Reading an antibody interface on RsfS

The surface this antibody covers on RsfS, the bacterial ribosomal silencing factor, spans a sheet, its neighbouring loops and a helical stretch. Aromatic side chains and leucines make up much of it, with charged residues among them.

Target sequence: MEGAILARRIVDLLADRQAEDILLLDIGKVTLFADYFVIASAETTRQMRALCDALDSELAKDGITPYGREGEPDSGWILLDLGDVIVHIFAPDERNFYDLEGLYRAATPVVRIQ

Starting antibody Fv: VH: EVQLQQSGAELVRPGASVKLSCTASGFTLTDYYMHWVKQRPEQGLEWIGRIYPSNGNTEYDPSFQGKATITADTSSNTAYLELSSLTSEDTAVYYCTRANVQLGLAADYWGQGTSVTVSS VL: DIQMTQSPASLSASVGETVTITCRASGNISFNRAWYQQKQGKSPQLLVYNTNYLADGVPSRFSGSGSGTQYSLKINSLQPEDFGSYYCQHTGFKPPFTFGGGTKLEVK

Backbone model:
């Protein structure tokens, strides 16, 4: 599955599961390790866990095995490495603290869903 | 040319504090995470902590909580490491590094190091 | 917190030999695996980022590989300038960004 198609599917899944402030960034001209970031907020640890479980289930159906995963829902930041696409799910306070959007300000926003 | 220029060697007494500087040229400090790394004589590298100068947020290895304070002055493009309550265990070379977003936040440039010697 | 276990701690080899240095993470990590070289009296220098990408100016005799919790640095056909110390690091977004214990590569 091409990275752009995978990234948009993840955006749709997160939106369907009511993740907040979903941002798709094209980072391909900023870095070599991936083509896209998908960044979203989950208001509670329970919601973050539910989003992660939904992602795991949908990726398994497509036969997609993640390259890696960092963090736990109660840490406020989950990173899922899908190769061309890196998914970041944050608690709101952690999203502001780390400010990946600012760090990658040279990247191109593709989709924003509030 | 990207460079990280660190302050000069320090000889200090136990119990004192020291503040080391790391001045960046060739890039804007607020665009990067900046890290500090400790290396005791004949020993390996220890990550101390980092700062994101754009917002001033810091994180530290638990073993450096209360020992190290990292700050930045964006107007002078300079990061600082302050070490408090110095002991002989703080005798080391201290490096500042830049984490490069294009390289997966690996440390692509290192300062020349600042030697701190704590002598009784 | 992620701990990095690097082996071997020291290694003797001759010019022209091929060596491999290994690093193992105590937990899940992603693309954020780096290797550094440090020559005596000098600052460390980046060799490999994101597991297998060479930093600018690094000779092609260096290569990185790995997945899951284990990754390696391989040096084909050692040159005299390759002797020194090597460190792995977990890099990226989530701290701590710990280093392996290091490997001192010495001429036999």
């Amino acid at each position: 599955m091409e990275g752009a198609i995978l990234a948009r599917r993840i955006v749709d899944l997160l939106a369907d599961r009511q993740a907040e402030d979903i941002l798709l960034l094209d980072i391909g001209k900023v870095t070599l390790f991936a083509d896209y970031f998908v960044i979203a907020s989950a208001e509670t640890t329970r919601q973050m866990r539910a989003l992660c479980d939904a992602l795991d289930s949908e990726l398994a159906k497509d036969g997609i095995t993640p390259y890696g995963r960092e963090g736990e829902p109660d840490s406020g930041w989950i990173l899922l490495d899908l190769g061309d696409v890196i998914v970041h799910i944050f608690a709101p306070d952690e999203r502001n603290f780390y400010d990946l959007e600012g760090l990658y300000r040279a990247a191109t926003p593709v989709v924003r869903i509030q | 040319e990207v460079q990280l220029q660190q302050s000069g060697a320090e000889l200090v007494r136990p119990g004192a504090s020291v503040k080391l500087s790391c001045t960046a040229s060739g890039f804007t400090l607020t665009d990067y995470y900046m890290h500090w790394v400790k290396q005791r004589p004949e020993q390996g590298l220890e990550w101390i902590g980092r700062i994101y100068p754009s917002n001033g947020n810091t994180e530290y290895d638990p073993s450096f909580q209360g020992k190290a304070t990292i700050t930045a002055d964006t107007s002078s493009n300079t990061a600082y490491l302050e070490l408090s309550s110095l002991t002989s265990e703080d005798t080391a070379v201290y490096y500042c590094t830049r984490a490069n977003v294009q390289l997966g936040l690996a440390a692509d440039y290192w300062g020349q190091g600042t030697s701190v010697t704590v002598s009784s | 917190d992620i701990q990095m276990t690097q082996s071997p701690a020291s290694l003797s080899a001759s010019v022209g030999e091929t060596v491999t240095i290994t690093c193992r993470a105590s937990g899940n990590i992603s693309f954020n695996r780096a290797w550094y070289q440090q020559k005596q009296g000098k600052s460390p220098q980046l060799l490999v980022y994101n597991t297998n990408y060479l930093a600018d100016g690094v000779p092609s005799r260096f290569s990185g590989s790995g997945s899951g919790t284990q990754y390696s640095l391989k040096i084909n056909s050692l040159q005299p300038e390759d002797f020194g110390s090597y460190y792995c690091q977990h890099t990226g977004f989530k701290p701590p960004f710990t280093f392996g214990g290091g490997t001192k590569l010495e001429v036999k």

Antibody residues carry HC for the heavy chain or LC for the light chain and are numbered sequentially along each; residues without a prefix belong to RsfS. All structures and outcomes here come from computational prediction, not from experiment. Each trial mutates the incumbent, the best design so far.

Trial 1 makes HC D31E in CDR-H1, where the aspartate forms a salt bridge with Arg105. The mutation is predicted to be harmless but brings no gain, so the starting design stays. The longer glutamate only grazes Leu103 and Arg105, which suggests that this salt bridge contributes little.

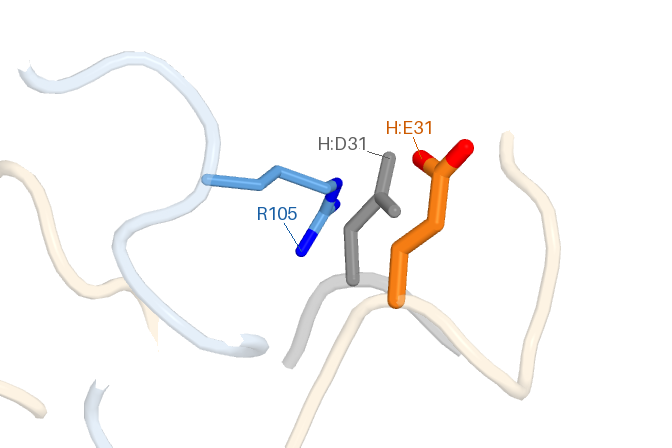
HC D31E beside Arg105, with the old side chain in gray, the new one in orange and the target in blue. Only one of the repeated predictions is pictured each time, with dashes for its possible hydrogen bonds; the description keeps to bonds found in a majority of the models.

Trial 2, HC S54A, changes a CDR-H2 serine that has no lasting contact with RsfS. It ranks about level with the incumbent and is not kept. Alanine also stays clear of the target, and a new backbone hydrogen bond from HC Val101 to Tyr104 makes no evident difference.

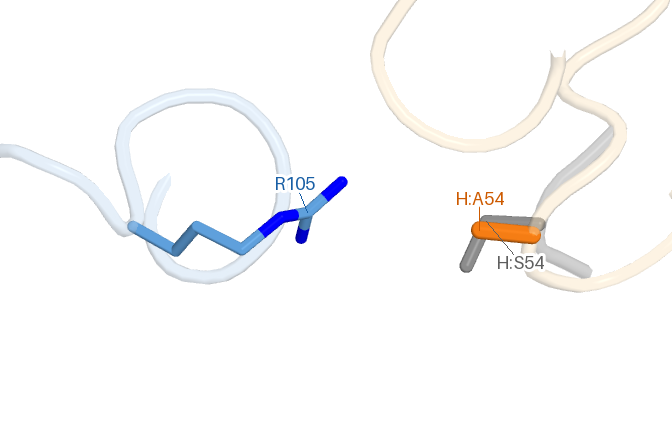
HC S54A, shown with target Arg105.

Trial 3 is HC E59Y. This CDR-H2 glutamate rests against Phe97 and Tyr98 and hydrogen-bonds to the latter. Predicted binding is about the same, and the incumbent stands. The tyrosine merely brushes Tyr98, so the glutamate's contacts seem dispensable in this setting.

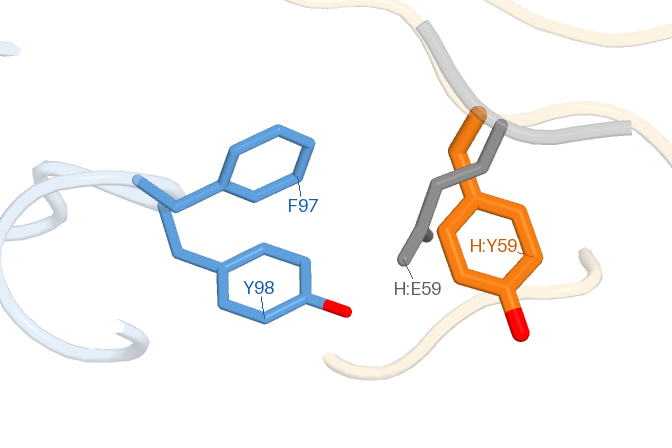
HC E59Y near target Phe97 and Tyr98.

Trial 4, LC N32S, shortens a CDR-L1 asparagine that hydrogen-bonds to Glu70. The mutation is predicted to be neutral and is left behind. The new serine makes no stable contact, but LC Ser30 picks up a hydrogen bond to Glu70, perhaps compensating.

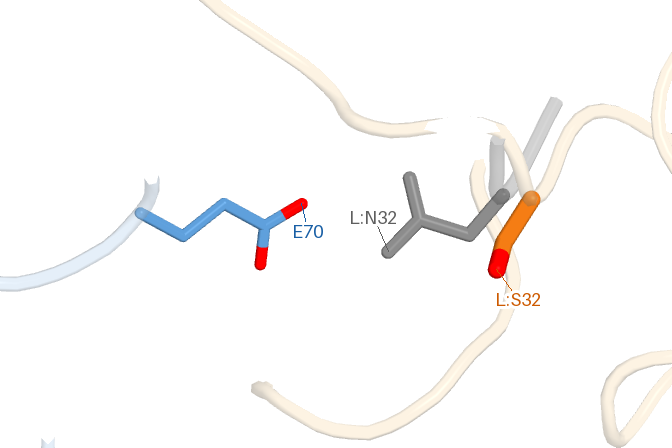
LC N32S near target Glu70.

Trial 5 makes HC Y52R, replacing a CDR-H2 tyrosine that lies against Asp99 and Leu103. This design is predicted to bind better and becomes the incumbent. Arginine keeps the Leu103 contact, forms a salt bridge with Asp99 and hydrogen-bonds to the backbone of Tyr98 and Asp99. Its charged, donor-rich tip probably suits this patch well enough to outweigh the hydrogen bonds that HC Tyr33 and HC Asn55 lose.

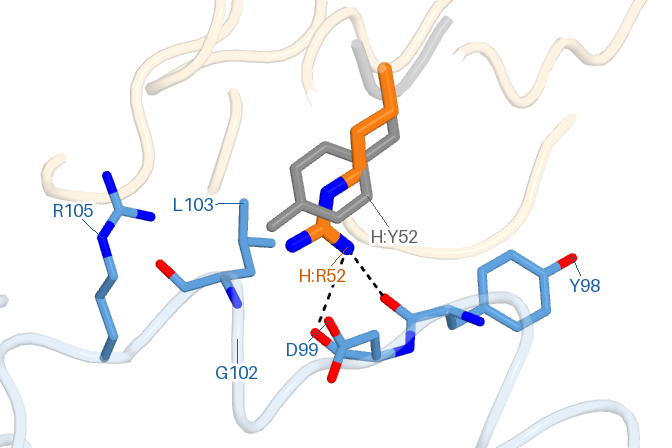
HC Y52R among target Tyr98, Asp99 and Leu103.

Trial 6 combines HC R52K + HC Q102F, altering that arginine and a CDR-H3 glutamine that touches Val30. The pair is predicted to diminish binding sharply and is dropped. Lysine retains the Asp99 salt bridge but not the bonds to the target backbone, while phenylalanine still meets Val30 and bonds through its backbone to Thr31. Charge alone may be insufficient at HC position 52, although either mutation could be responsible.

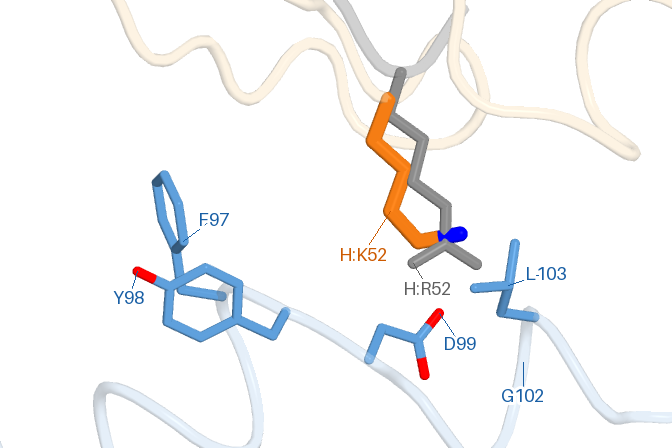
HC R52K with target Tyr98, Asp99 and Leu103.

Trial 7 is HC E59Y + LC I29S. The glutamate contacts Phe97 and Tyr98, and the CDR-L1 isoleucine lightly touches Gly68, Arg69 and Glu70. The design ranks far lower and is discarded. The serine bonds to Glu70, but LC Asn32 stops doing so, HC Tyr59 hardly reaches Tyr98, and HC Arg52 loses its bonds to the target backbone. Because HC E59Y was tolerated earlier, suspicion falls on removing an isoleucine that may support its loop, though that mutation is not tested alone.

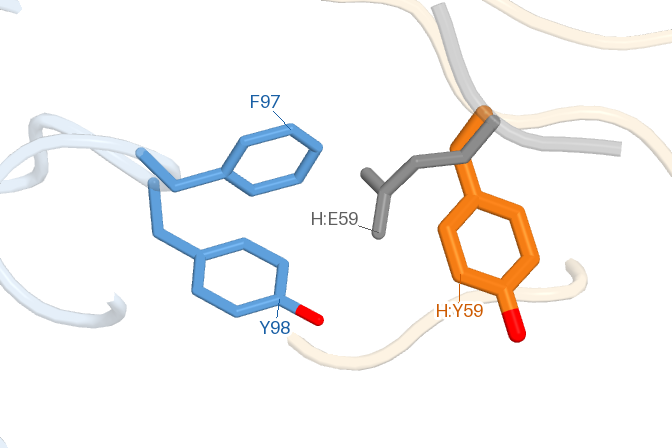
HC E59Y beside target Phe97 and Tyr98.

Trial 8, HC G104F + LC P95W, changes a CDR-H3 glycine that skims Phe33 and a CDR-L3 proline that skims Tyr98. It is predicted to be very harmful, and the incumbent remains. The modelled placement is too uncertain for new contacts to be read. Glycine and proline often set loop shape, so large rings could plausibly distort or crowd these loops.

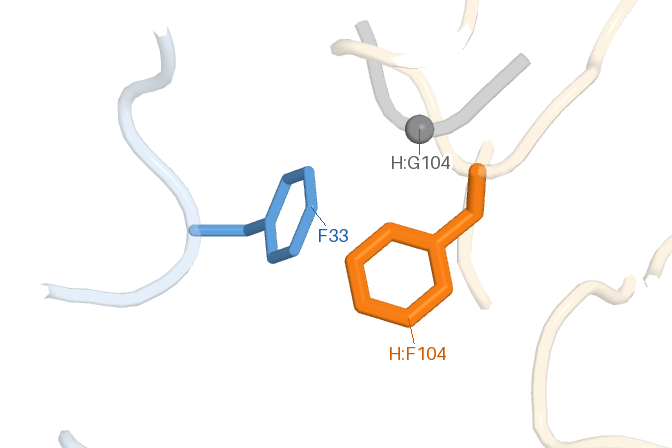
HC G104F with target Phe33.

Trial 9 makes LC N50I in CDR-L2, where the asparagine leans on Phe33. The design is predicted to bind much worse and is rejected. Isoleucine still touches Phe33, so the local contact does not explain the result. Elsewhere, LC Asn32 loses Glu70, HC Leu105 loses Leu103 and HC Arg52 loses the Asp99 backbone, hinting that the branched side chain shifts the wider fit.

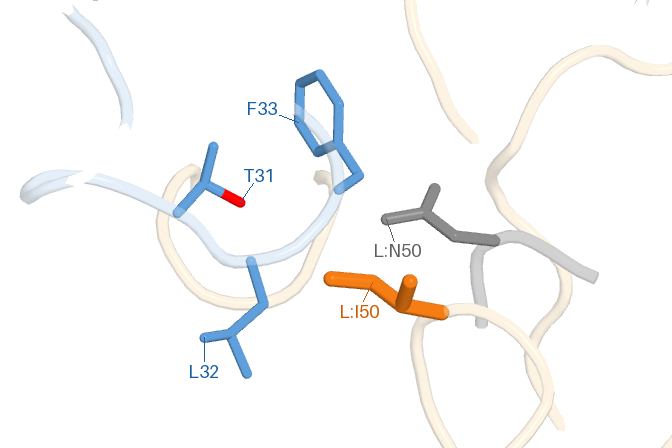
LC N50I beside target Thr31, Leu32 and Phe33.

Trial 10 combines LC S30T + LC F93Y. The CDR-L1 serine contacts Gly68, Glu70 and Asp81, while the CDR-L3 phenylalanine sits in a largely hydrophobic patch of Phe37, Trp77, Leu79, His88, Leu100 and Tyr104. The pair is predicted to boost binding, and both mutations are carried forward. Threonine adds contact with Arg69 and hydrogen-bonds to Glu70 in place of Asp81. Tyrosine stays on Trp77 and Leu79 but now meets Glu70 and Gly71, bonding to Ser75 and the Trp77 backbone. Modest additions that preserve each residue's character may explain the gain, but the credit cannot be divided.

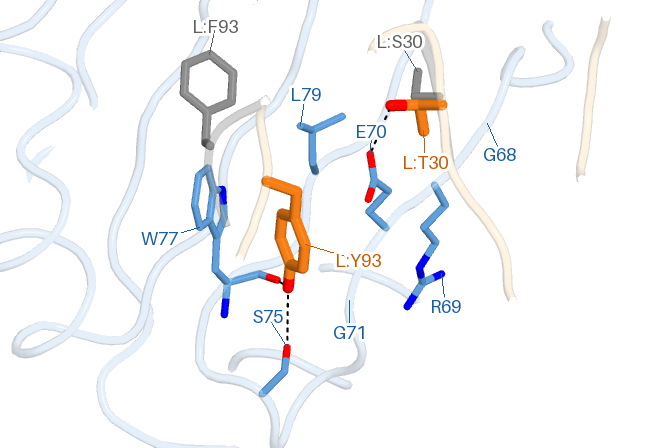
LC S30T + LC F93Y with target Arg69, Glu70, Ser75, Trp77 and Leu79.

Trial 11 is LC K94I. This CDR-L3 lysine lies against Trp77 and Tyr98 and bonds to the Ser75 backbone. The mutant ranks higher and takes over as incumbent. Isoleucine nestles against Glu70, Gly71 and Trp77, while LC His90 gains a hydrogen bond to Glu70 and LC Thr30 switches its side-chain bond to Asp81. A compact nonpolar group probably suits the tryptophan surface and lets the nearby polar contacts settle.

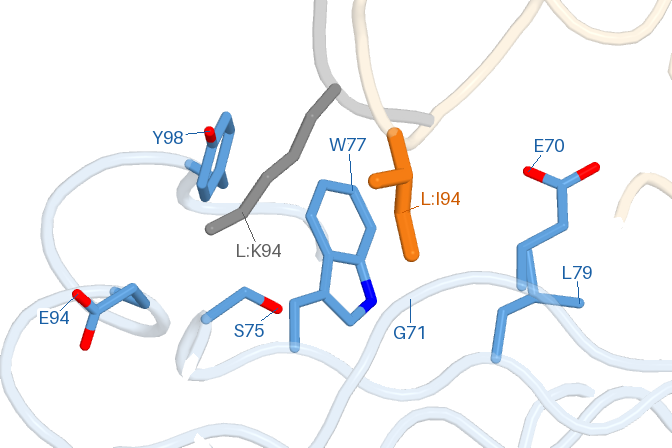
LC K94I with target Glu70, Gly71, Ser75, Trp77 and Tyr98.

Trial 12, LC F31R, replaces a CDR-L1 ring that contacts Phe33, Leu79, Asp81 and Ile86. It is predicted to diminish binding greatly and is not adopted. Arginine forms a salt bridge with Asp81, touches Tyr67 and bonds to the backbone of Phe33 and Gly83. These polar gains apparently cannot repay the loss of hydrophobic packing.

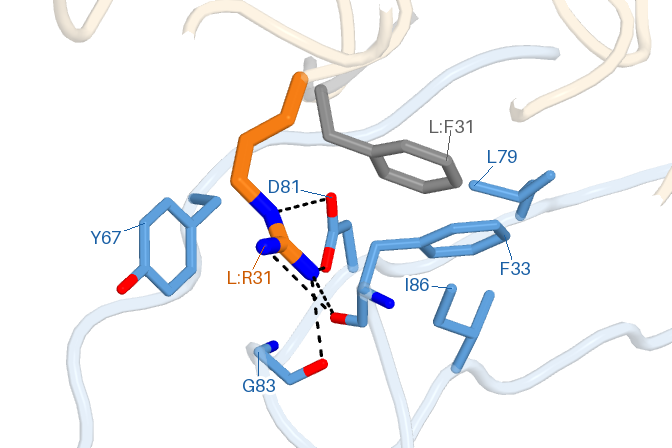
LC F31R among target Phe33, Tyr67, Leu79, Asp81 and Ile86.

Trial 13 makes LC H90N in CDR-L3, where the histidine both touches and hydrogen-bonds to Glu70. The design ranks far below the incumbent, which stays. Asparagine has no persistent target contact, and LC Thr30 loses its bond to Asp81. The smaller side chain is likely too short to sustain the network around Glu70.

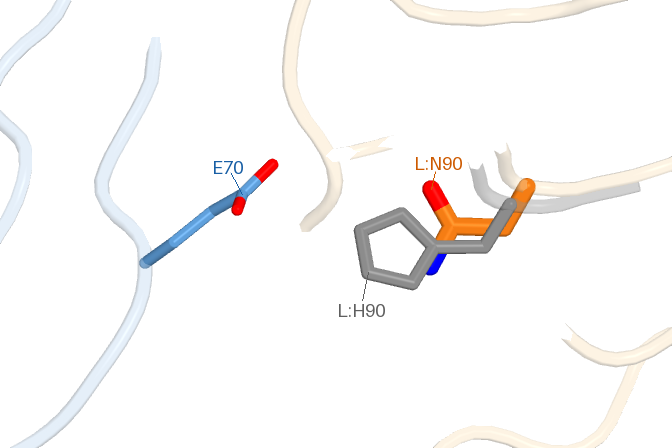
LC H90N near target Glu70.

Trial 14 combines HC R52Y + LC F31R, changing the arginine paired with Asp99 and the phenylalanine on Phe33, Leu79 and Ile86. It is predicted to bind far worse, and neither mutation is kept. The restored tyrosine contacts Asp99 and bonds to the Leu103 backbone but offers no salt bridge, while LC Arg31 again pairs with Asp81. The result agrees with the earlier single mutations at both positions.

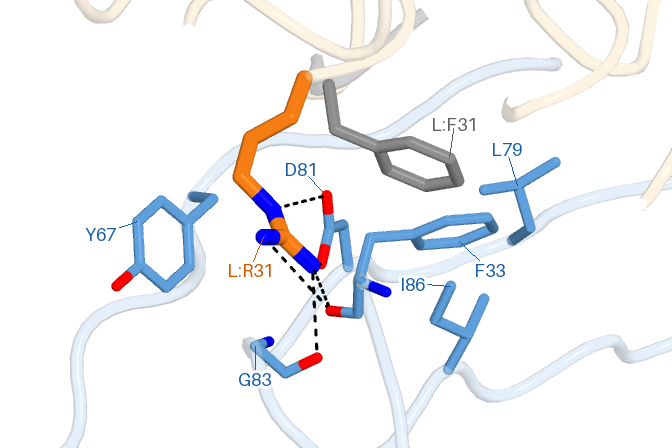
LC F31R with target Phe33, Tyr67, Asp81, Gly83 and Ile86.

Trial 15, LC H90F, returns to the histidine bonded to Glu70. The mutation is predicted to be strongly harmful and is set aside. Phenylalanine reaches Glu70 but cannot hydrogen-bond to it, and LC Thr30 loses its backbone bond to that glutamate. Taken with the asparagine result, this suggests that the position needs both reach and a polar group.

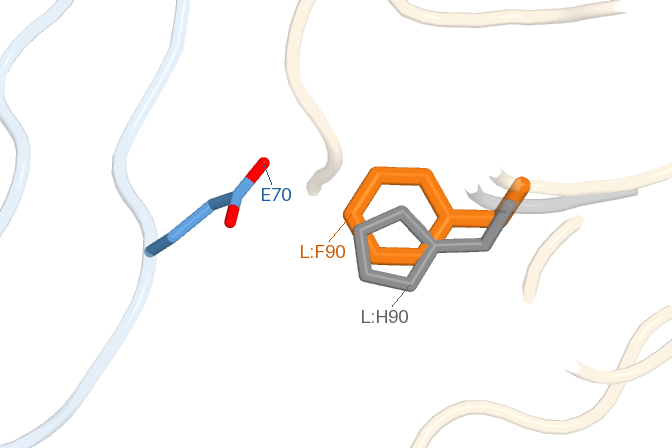
LC H90F near target Glu70.

The best design is the incumbent from trial 11, carrying HC Y52R + LC S30T + LC F93Y + LC K94I. It is predicted to bind far better than the start, and its interface is modelled with confidence.

Final sequence: VH: EVQLQQSGAELVRPGASVKLSCTASGFTLTDYYMHWVKQRPEQGLEWIGRIRPSNGNTEYDPSFQGKATITADTSSNTAYLELSSLTSEDTAVYYCTRANVQLGLAADYWGQGTSVTVSS VL: DIQMTQSPASLSASVGETVTITCRASGNITFNRAWYQQKQGKSPQLLVYNTNYLADGVPSRFSGSGSGTQYSLKINSLQPEDFGSYYCQHTGYIPPFTFGGGTKLEVK

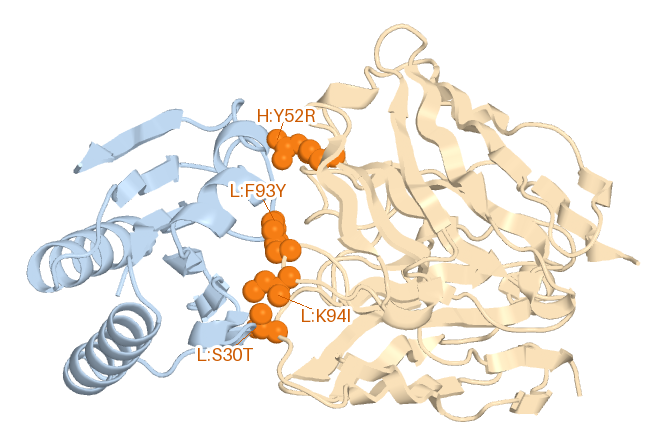
The final complex, with RsfS in pale blue, the antibody in pale orange and the side chains that differ from the start as orange spheres.

On the helical side of RsfS, the predictions favor arginine at HC position 52, where it joins a salt bridge to Asp99 with backbone hydrogen bonding and contact with Leu103. Around Glu70 and Asp81, they favor well-placed polar groups, especially LC His90, accompanied by LC Thr30.

The hydrophobic surface is best served, in these models, by LC Phe31 on Phe33, Leu79 and Ile86, by LC Ile94 on Trp77, and by an aromatic ring at LC position 93. In the final model, LC Tyr93 occupies the original phenylalanine's patch and bonds to Tyr104, so its packing on Trp77 and Leu79 is more consistent than its hydrogen-bond partner.

HC positions 31, 54 and 59 and LC position 32 tolerate the single mutations tried, without predicted benefit. The predictions argue against trading the LC Phe31 ring for a charge, removing reach or polarity from LC His90, or putting isoleucine in place of LC Asn50. More tentatively, since the evidence comes from paired mutations, they discourage shrinking LC Ile29 or adding bulky rings at HC Gln102, HC Gly104 and LC Pro95.